The target is a universal stress protein from Chloroflexota: MFNKILVGVDGSEHALKAVRFAGELARTCNADLVIVHAYAPIPAGLGEPNLQEAISERLREADEVLQRALQEVGFTPKVVETEALEGSAADVILRVAEVRSVDLIVVGSRGLGALASLLLGSQSQEVIQRATCPVLVVR

The starting binder was a nanobody of 117 residues: QLQLVESGGGLVQAGGSLRLSCTASGSAFAIGWFRQGPGKEREFVAYIKVDTGKTYYADSVKGRFTISRDNAKNTLYLQMNSLKSEDTAVYYCAAARIRSYTREAVWGKGTRVTVSS

A model of the two together, with the target as the first chain:
Amino acid sequence: MFNKILVGVDGSEHALKAVRFAGELARTCNADLVIVHAYAPIPAGLGEPNLQEAISERLREADEVLQRALQEVGFTPKVVETEALEGSAADVILRVAEVRSVDLIVVGSRGLGALASLLLGSQSQEVIQRATCPVLVVR
Amino acid sequence: QLQLVESGGGLVQAGGSLRLSCTASGSAFAIGWFRQGPGKEREFVAYIKVDTGKTYYADSVKGRFTISRDNAKNTLYLQMNSLKSEDTAVYYCAAARIRSYTREAVWGKGTRVTVSS
């Protein structure tokens, strides 16, 4: 059914639920999986050493998020890859989905800091609106 | 280097039991069993997370198969009870290897289980 699945993560519990479900799907469908994290853009005009510090902080945070996701995804029969890219979550997810020709995008319903009363976070809504493949929202 | 050696396969009558073993040398994030029946694709059976001991099963084997691990011996077991002809397959031990930004599976050579009526 699915051959290549993308799941977006931001460190929230909703994202981790999405990772666990994507792992189950990849295991069941014998599919490849890519785990994607978007980090905040680097401020323009930074010079050294401030530029290197900003880059290092973004990458350190991304590593923590992605390592947690790799622990939560479970055992899959095919390769699990991770990517961390600069940009909004929706833009990064959609760009990687296109480049990697994924046939399913998995997202949590909400991200970090979202109110419990919200049905969908703004980034998840944007992914749903702009995606060209099926999107699965995990609540 | 992670190495996996399976044993315990054989011929068994329907309704019977069999225990598979897999000796794993090296570190793994998760370890488990997949199987491939005649003319079928390889399918998931069960796995255990090494750090938590939490177990996961395919629906087709829940309640009949039990996965366990002896940490002192680095040995993974699959106890298979109430065997059916549909359980006939080559059973593969597999481990998820931890890499910086990827996870990949390492596979054993497999052990054959045949369930006869």
């Amino acid at each position: 059914m699915f051959n290549k699945i993308l799941v977006g993560v931001d460190g929230s519990e909703h994202a981790l639920k999405a990772v666990r479900f994507a792992g189950e799907l990849a295991r069941t469908c014998n599919a490849d999986l890519v785990i994607v994290h978007a980090y905040a853009p680097i401020p323009a005009g930074l010079g050294e050493p401030n530029l290197q510090e900003a880059i290092s902080e973004r990458l350190r945070e991304a590593d923590e998020v992605l390592q947690r996701a790799l622990q939560e995804v479970g055992f899959t029969p095919k390769v699990v890859e991770t990517e961390a890219l600069e940009g909004s979550a929706a833009d990064v997810i959609l760009r990687v989905a296109e480049v990697r020709s994924v046939d399913l995008i998995v997202v949590g319903s909400r991200g970090l800091g979202a109110l419990a009363s919200l049905l969908l976070g703004s980034q998840s809504q944007e992914v749903i609106q702009r995606a060209t493949c099926p999107v699965l929202v995990v609540r | 280097q992670l190495q996996l050696v399976e044993s315990g396969g054989g011929l068994v009558q329907a309704g019977g039991s069999l225990r598979l073993s897999c000796t794993a040398s090296g570190s793994a994030f998760a370890i488990g069993w997949f199987r491939q029946g005649p003319g079928k694709e390889r399918e998931f059976v069960a796995y255990i997370k090494v750090d938590t001991g939490k177990t996961y099963y395919a629906d087709s084997v829940k309640g009949r198969f039990t996965i366990s691990r002896d940490n002192a011996k680095n040995t993974l077991y699959l106890q298979m009870n109430s065997l059916k002809s549909e359980d006939t397959a080559v059973y593969y031990c597999a481990a998820a290897r931890i890499r910086s930004y990827t996870r990949e599976a390492v596979w054993g050579k497999g052990t054959r289980v045949t369930v006869s009526s």

The site lay where a target helix runs through a loop, G74 to V79, into a strand. The binder surrounded the loop's F75 with A30, F34, Y47, A94, A96 and A105, while its Y101 and R103 paired backbone to backbone with the strand at T82 and V80. Numbering is sequential along each chain and follows no antibody scheme. All structures and binding effects were computed, not measured. Each trial mutated the parent, meaning the best design up to that point.

Trial 1 combined A30→V, Y47→I and A96→Y. Both alanines had rested against target F75, and the tyrosine against target R27, G74 and F75. With these mutations in place, the binder was predicted to bind far worse. No reliable pose emerged, so crowding around F75 was only a guess at the cause.

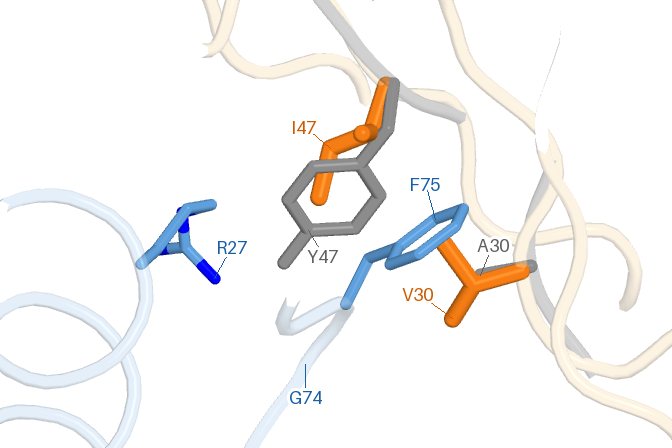
Y47→I and A30→V laid onto the parent's pose near target R27, G74 and F75, with old side chains gray, new ones orange and target residues blue. Each close-up shows one of several predicted models, with close polar atoms joined by dashes; the discussion ignores those that don't recur across predictions.

Trial 2 made F29→I, I31→V and A96→V. Binder F29 had touched target Q71 and G74, while I31 grazed target F75 and A96 packed against it. The variant was a far weaker predicted binder than the parent. It could not be placed with confidence, and no one mutation could be blamed.

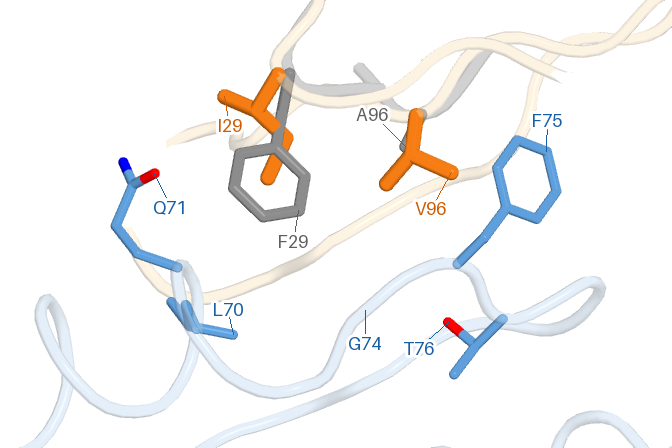
F29→I and A96→V near target Q71, G74 and F75.

Trial 3 tried Y47→D, A96→F and T102→Y. The first two positions had flanked target F75, and the threonine had met target E81. Put simply, the modelled binder stuck far less tightly. Again there was no dependable pose. A charge or an extra ring beside F75 may have spoiled its pocket.

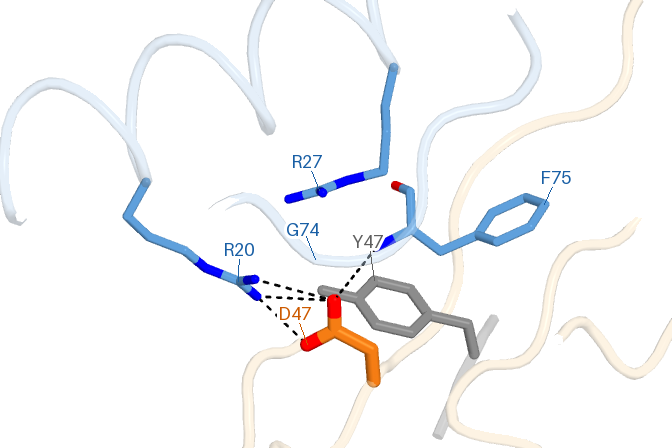
Y47→D near target R20, R27, G74 and F75.

Trial 4 introduced A96→N, Y101→L and R103→L. The alanine had touched target F75, and the tyrosine's backbone had bonded to target T82. The arginine had lain across target L70 and V80, with hydrogen bonds to G74, T76 and V80. With these changes, predicted binding improved, and the variant became the parent. N96 kept the F75 contact and added a hydrogen bond to the target's T76 backbone. L101 packed against D63, L66 and Q67 on the target helix, L103 preserved the pairing with V80, and binder W107 gained a bond to the backbone of target P77. These gains probably outweighed the lost hydrogen bonds, though the credit could not be divided.

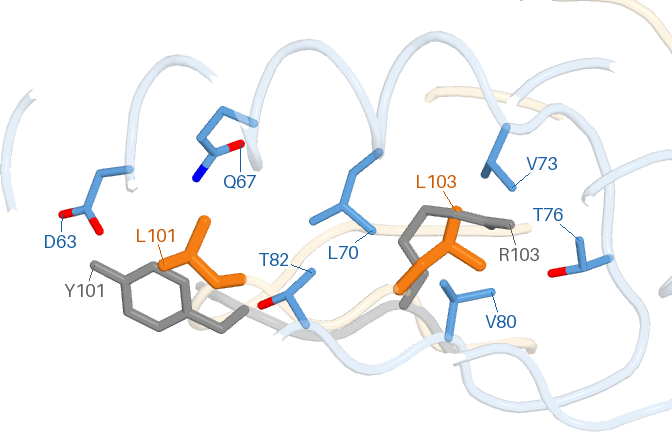
R103→L and Y101→L with target D63, Q67, L70, T76, V80 and T82.

Trial 5 paired T102→Y with L103→W. The threonine had only brushed target L70, V79 and V80, whereas the leucine sat against V80. This variant was computed to be much weaker than the parent and had no convincing pose. Two large rings may have been too much to fit along the target strand.

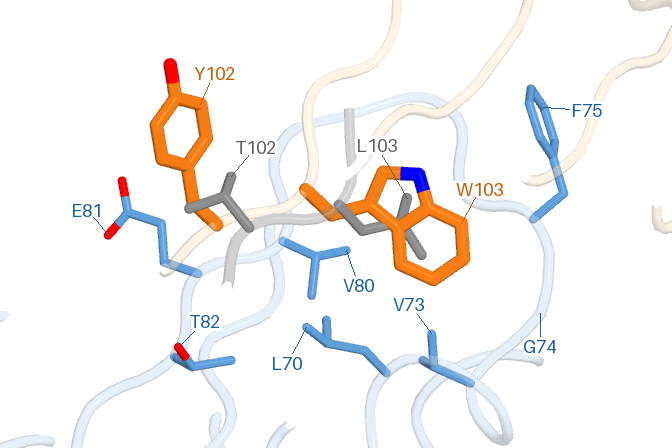
L103→W and T102→Y near target L70, V73, V80 and E81.

Trial 6 made only F29→V, replacing a ring that lay against target Q71. The binder was predicted to stick far more tightly, and the mutation was carried forward. V29 hardly reached Q71, binder L103 gained packing against target V73, and binder A105 lost target P77. Removing bulk perhaps let the binder settle better, but the contacts did not explain so large a gain.

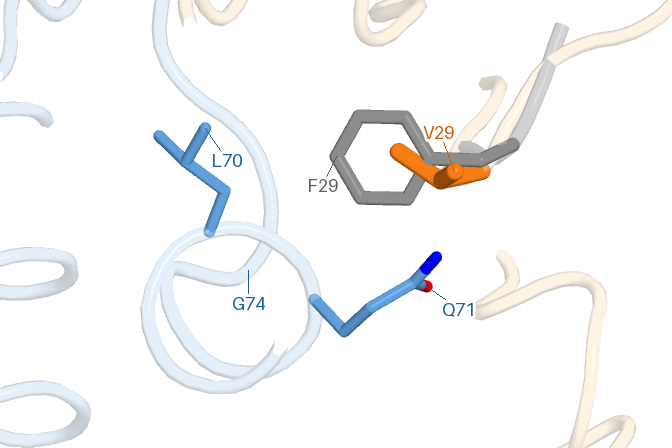
F29→V beside target L70, Q71 and G74.

Trial 7 combined V29→H, T102→D and L103→V. The first two residues had been at the fringe of the interface, while the leucine packed against target V73 and V80. With these in place, the binder was expected to bind far worse. H29 and D102 remained peripheral, and V103 traded V73 for target L70. The shorter reach at 103, or an acid near target E81, could have been responsible.

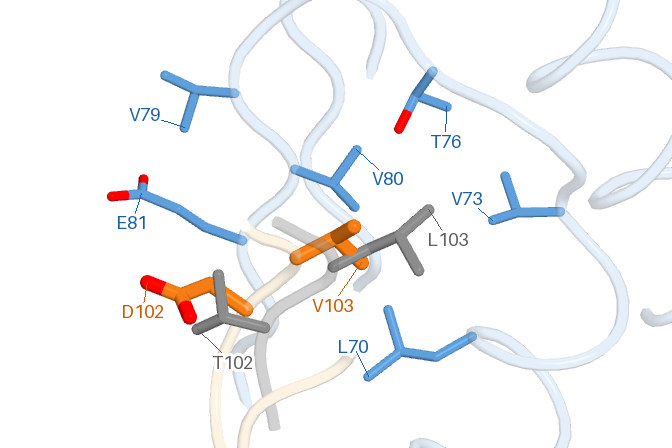
L103→V and T102→D with target L70, V73, V80 and E81.

Trial 8 made T102→I and A105→P. The threonine had skimmed target L70, V79 and V80, and the alanine by now rested on target K78. The variant was a stronger predicted binder and became the parent. I102 stayed marginal, but P105 spread across target P77, K78 and V79. Binder K49 also gained a salt bridge to target E72, although binder D51 now sat close to that same acid. Broader packing and the bridge plausibly helped, but neither mutation was tested alone.

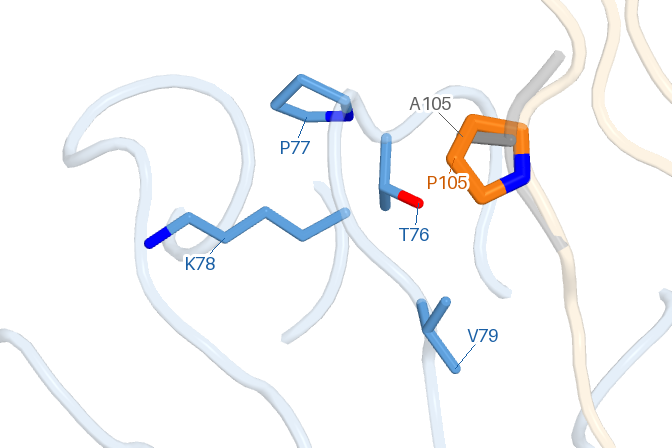
A105→P beside target P77, K78 and V79.

Trial 9 tested P105→V, at the residue covering target P77, K78 and V79. The modelled binder stuck about as tightly as before, and the parent kept its proline. V105 held P77 and K78, while the V79 contact and both charge interactions with target E72 disappeared. The proline ring itself therefore seemed dispensable.

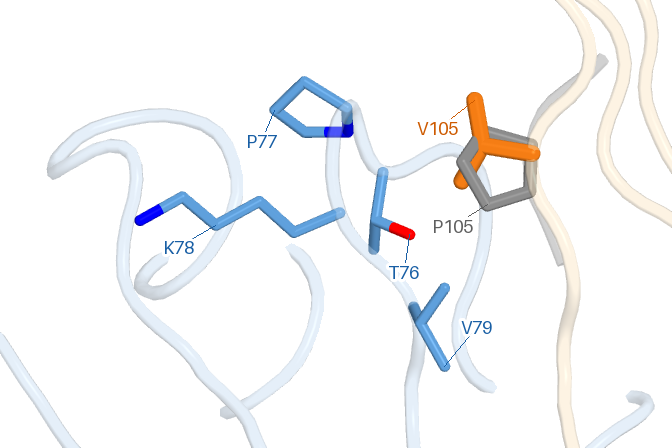
P105→V beside target P77, K78 and V79.

Trial 10 brought I98→H and L101→Q. Both residues had leaned on the target helix, the isoleucine at L70 and Q71, the leucine at D63, L66 and Q67. With this pair, predicted binding was far worse. H98 kept L70 and hydrogen-bonded to Q67, but Q101 retained only its backbone bond to target T82. A new polar contact apparently could not repay the lost packing.

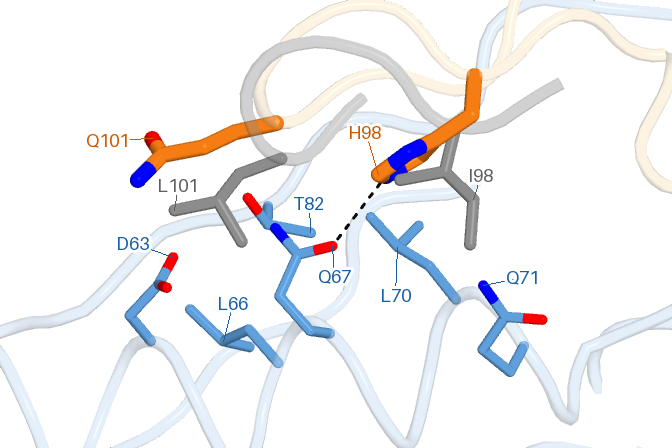
L101→Q and I98→H with target D63, L66, Q67, L70 and Q71.

Trial 11 made Y47→S, where the tyrosine had covered target G74 and F75. The serine variant was a far weaker predicted binder than the parent. S47 reached only F75, binder F34 lost target R27, and the salt bridge to target E72 broke. The large ring probably helped seat this whole face of the binder.

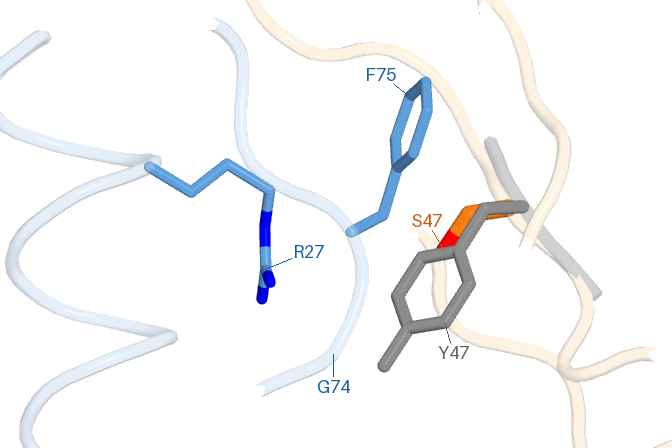
Y47→S near target R27, G74 and F75.

Trial 12 tried K49→N. The lysine had bonded to the backbone of target Q71 and formed the salt bridge with E72. Put simply, the binder was predicted to stick less tightly. N49 made no lasting target contact, presumably being too short as well as uncharged.

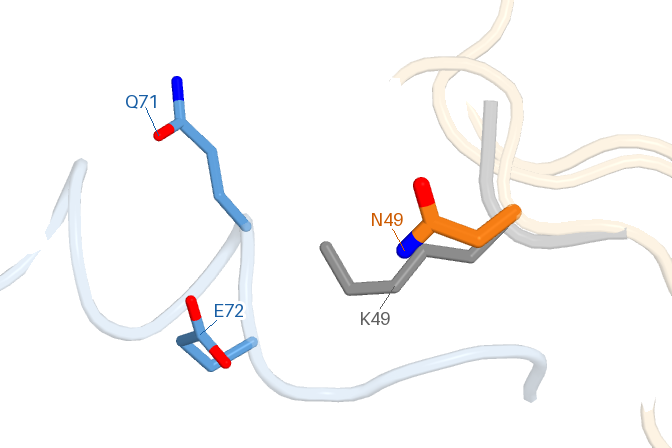
K49→N beside target Q71 and E72.

Trial 13 joined Y47→Q, at the contact with target G74 and F75, to L101→V, at the contact with target D63, L66, Q67 and T82. With both in place, computed binding was far worse. No trustworthy pose remained, perhaps because two separate packing patches had been weakened together.

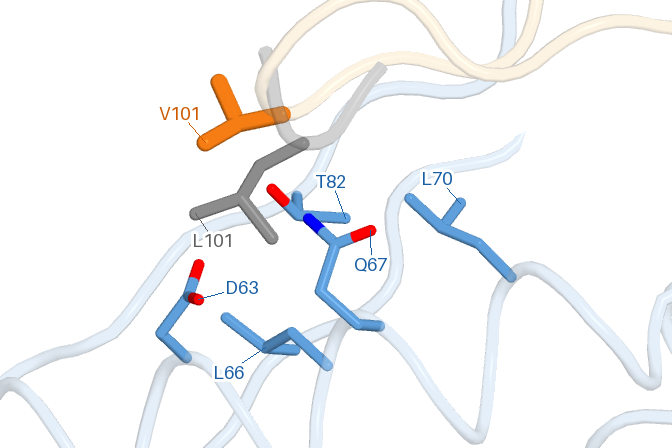
L101→V near target D63, L66, Q67 and T82.

Trial 14 made K49→Y, again replacing the partner of target Q71 and E72. This variant was predicted to be far weaker than the parent. Y49 hydrogen-bonded to the target backbone at E72 and G74 and packed against G74. Since asparagine also removed the charge but cost less, the ring may have added a poor fit of its own.

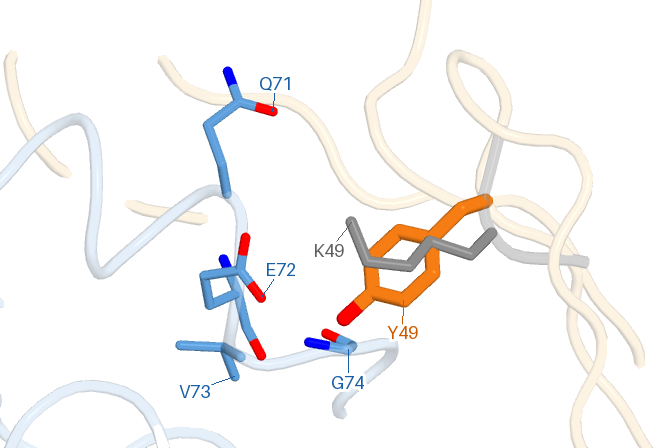
K49→Y with target Q71, E72 and G74.

Trial 15 combined L101→S and L103→R. One leucine had lain along target D63, L66 and Q67, the other against target V73 and V80. The modelled binder stuck far less tightly. R103 recovered its hydrogen bonds to target G74 and T76, and S101 paired with target T82, but the helix packing at 101 vanished and the contacts around target F75 shifted. Extra hydrogen bonds again seemed a poor exchange for leucine packing.

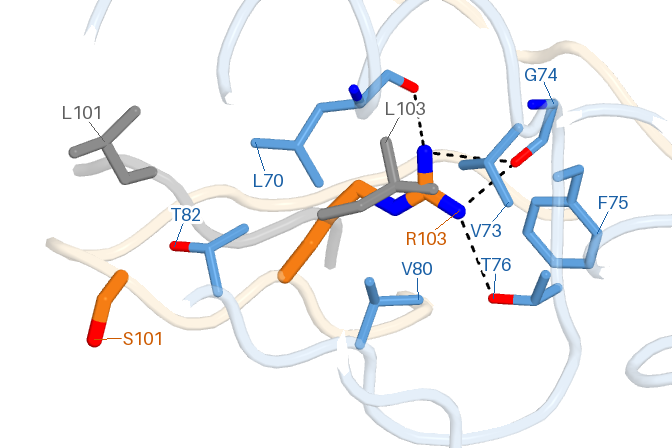
L103→R and L101→S with target L70, G74, T76, V80 and T82.

Trial 16 tested Y47→R, replacing the ring over target G74 and F75. With arginine there, the binder was expected to bind far worse. Its pose was uncertain, but lost aromatic packing and a positive charge near target R27 were both plausible causes.

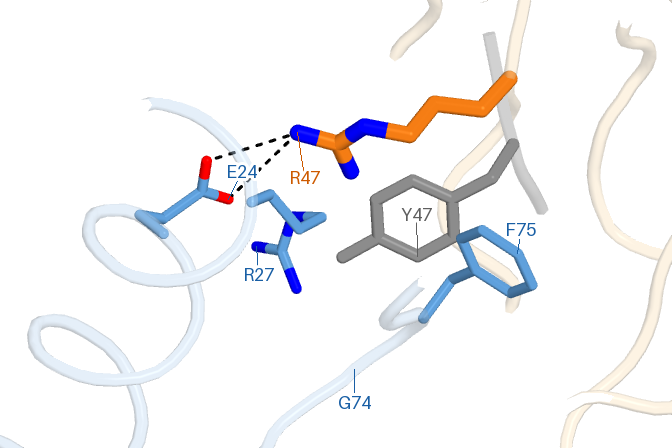
Y47→R near target E24, R27, G74 and F75.

The best design overall came from trial 8 and carried F29→V, A96→N, Y101→L, T102→I, R103→L and A105→P. It had a confidently modelled interface and was predicted to bind far better than the starting nanobody.

Its sequence was: QLQLVESGGGLVQAGGSLRLSCTASGSAVAIGWFRQGPGKEREFVAYIKVDTGKTYYADSVKGRFTISRDNAKNTLYLQMNSLKSEDTAVYYCAANRIRSLILEPVWGKGTRVTVSS

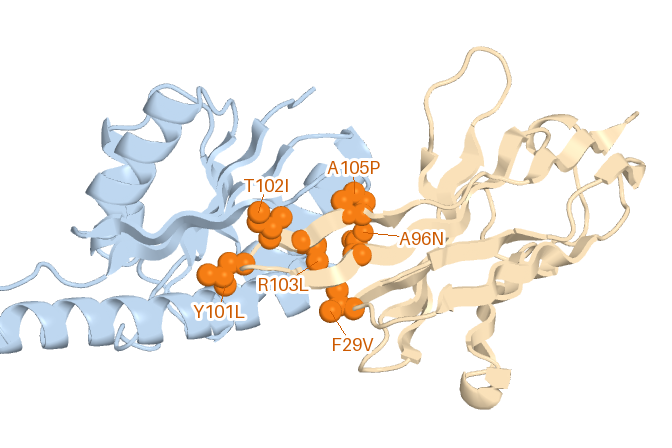
The whole final complex, with the target pale blue, the binder pale orange and side chains that differ from the start as orange spheres.

The predictions favored a binder that enclosed target F75 between the aromatic F34, F44 and Y47 and the smaller A30, A94 and N96, with N96 also bonding to the loop backbone. Against the target helix and strand they favored aliphatic side chains, the binder's I98, L101 and L103, together with backbone hydrogen bonds to target V80 and T82. Lysine at binder position 49 suited target Q71 and E72, and valine did much better than phenylalanine at binder position 29. Either proline or valine served at 105, beside the binder's W107 on target P77.

The clearest things to avoid were putting a small or charged residue in place of binder Y47 and giving up K49. Bulky or branched hydrophobic residues at 96, polar replacements for L101, tyrosine or aspartate at 102 and departures from L103 also fared badly, though only in combination with other mutations. Across these predictions, added hydrogen bonds were no reliable substitute for close, well-sized packing.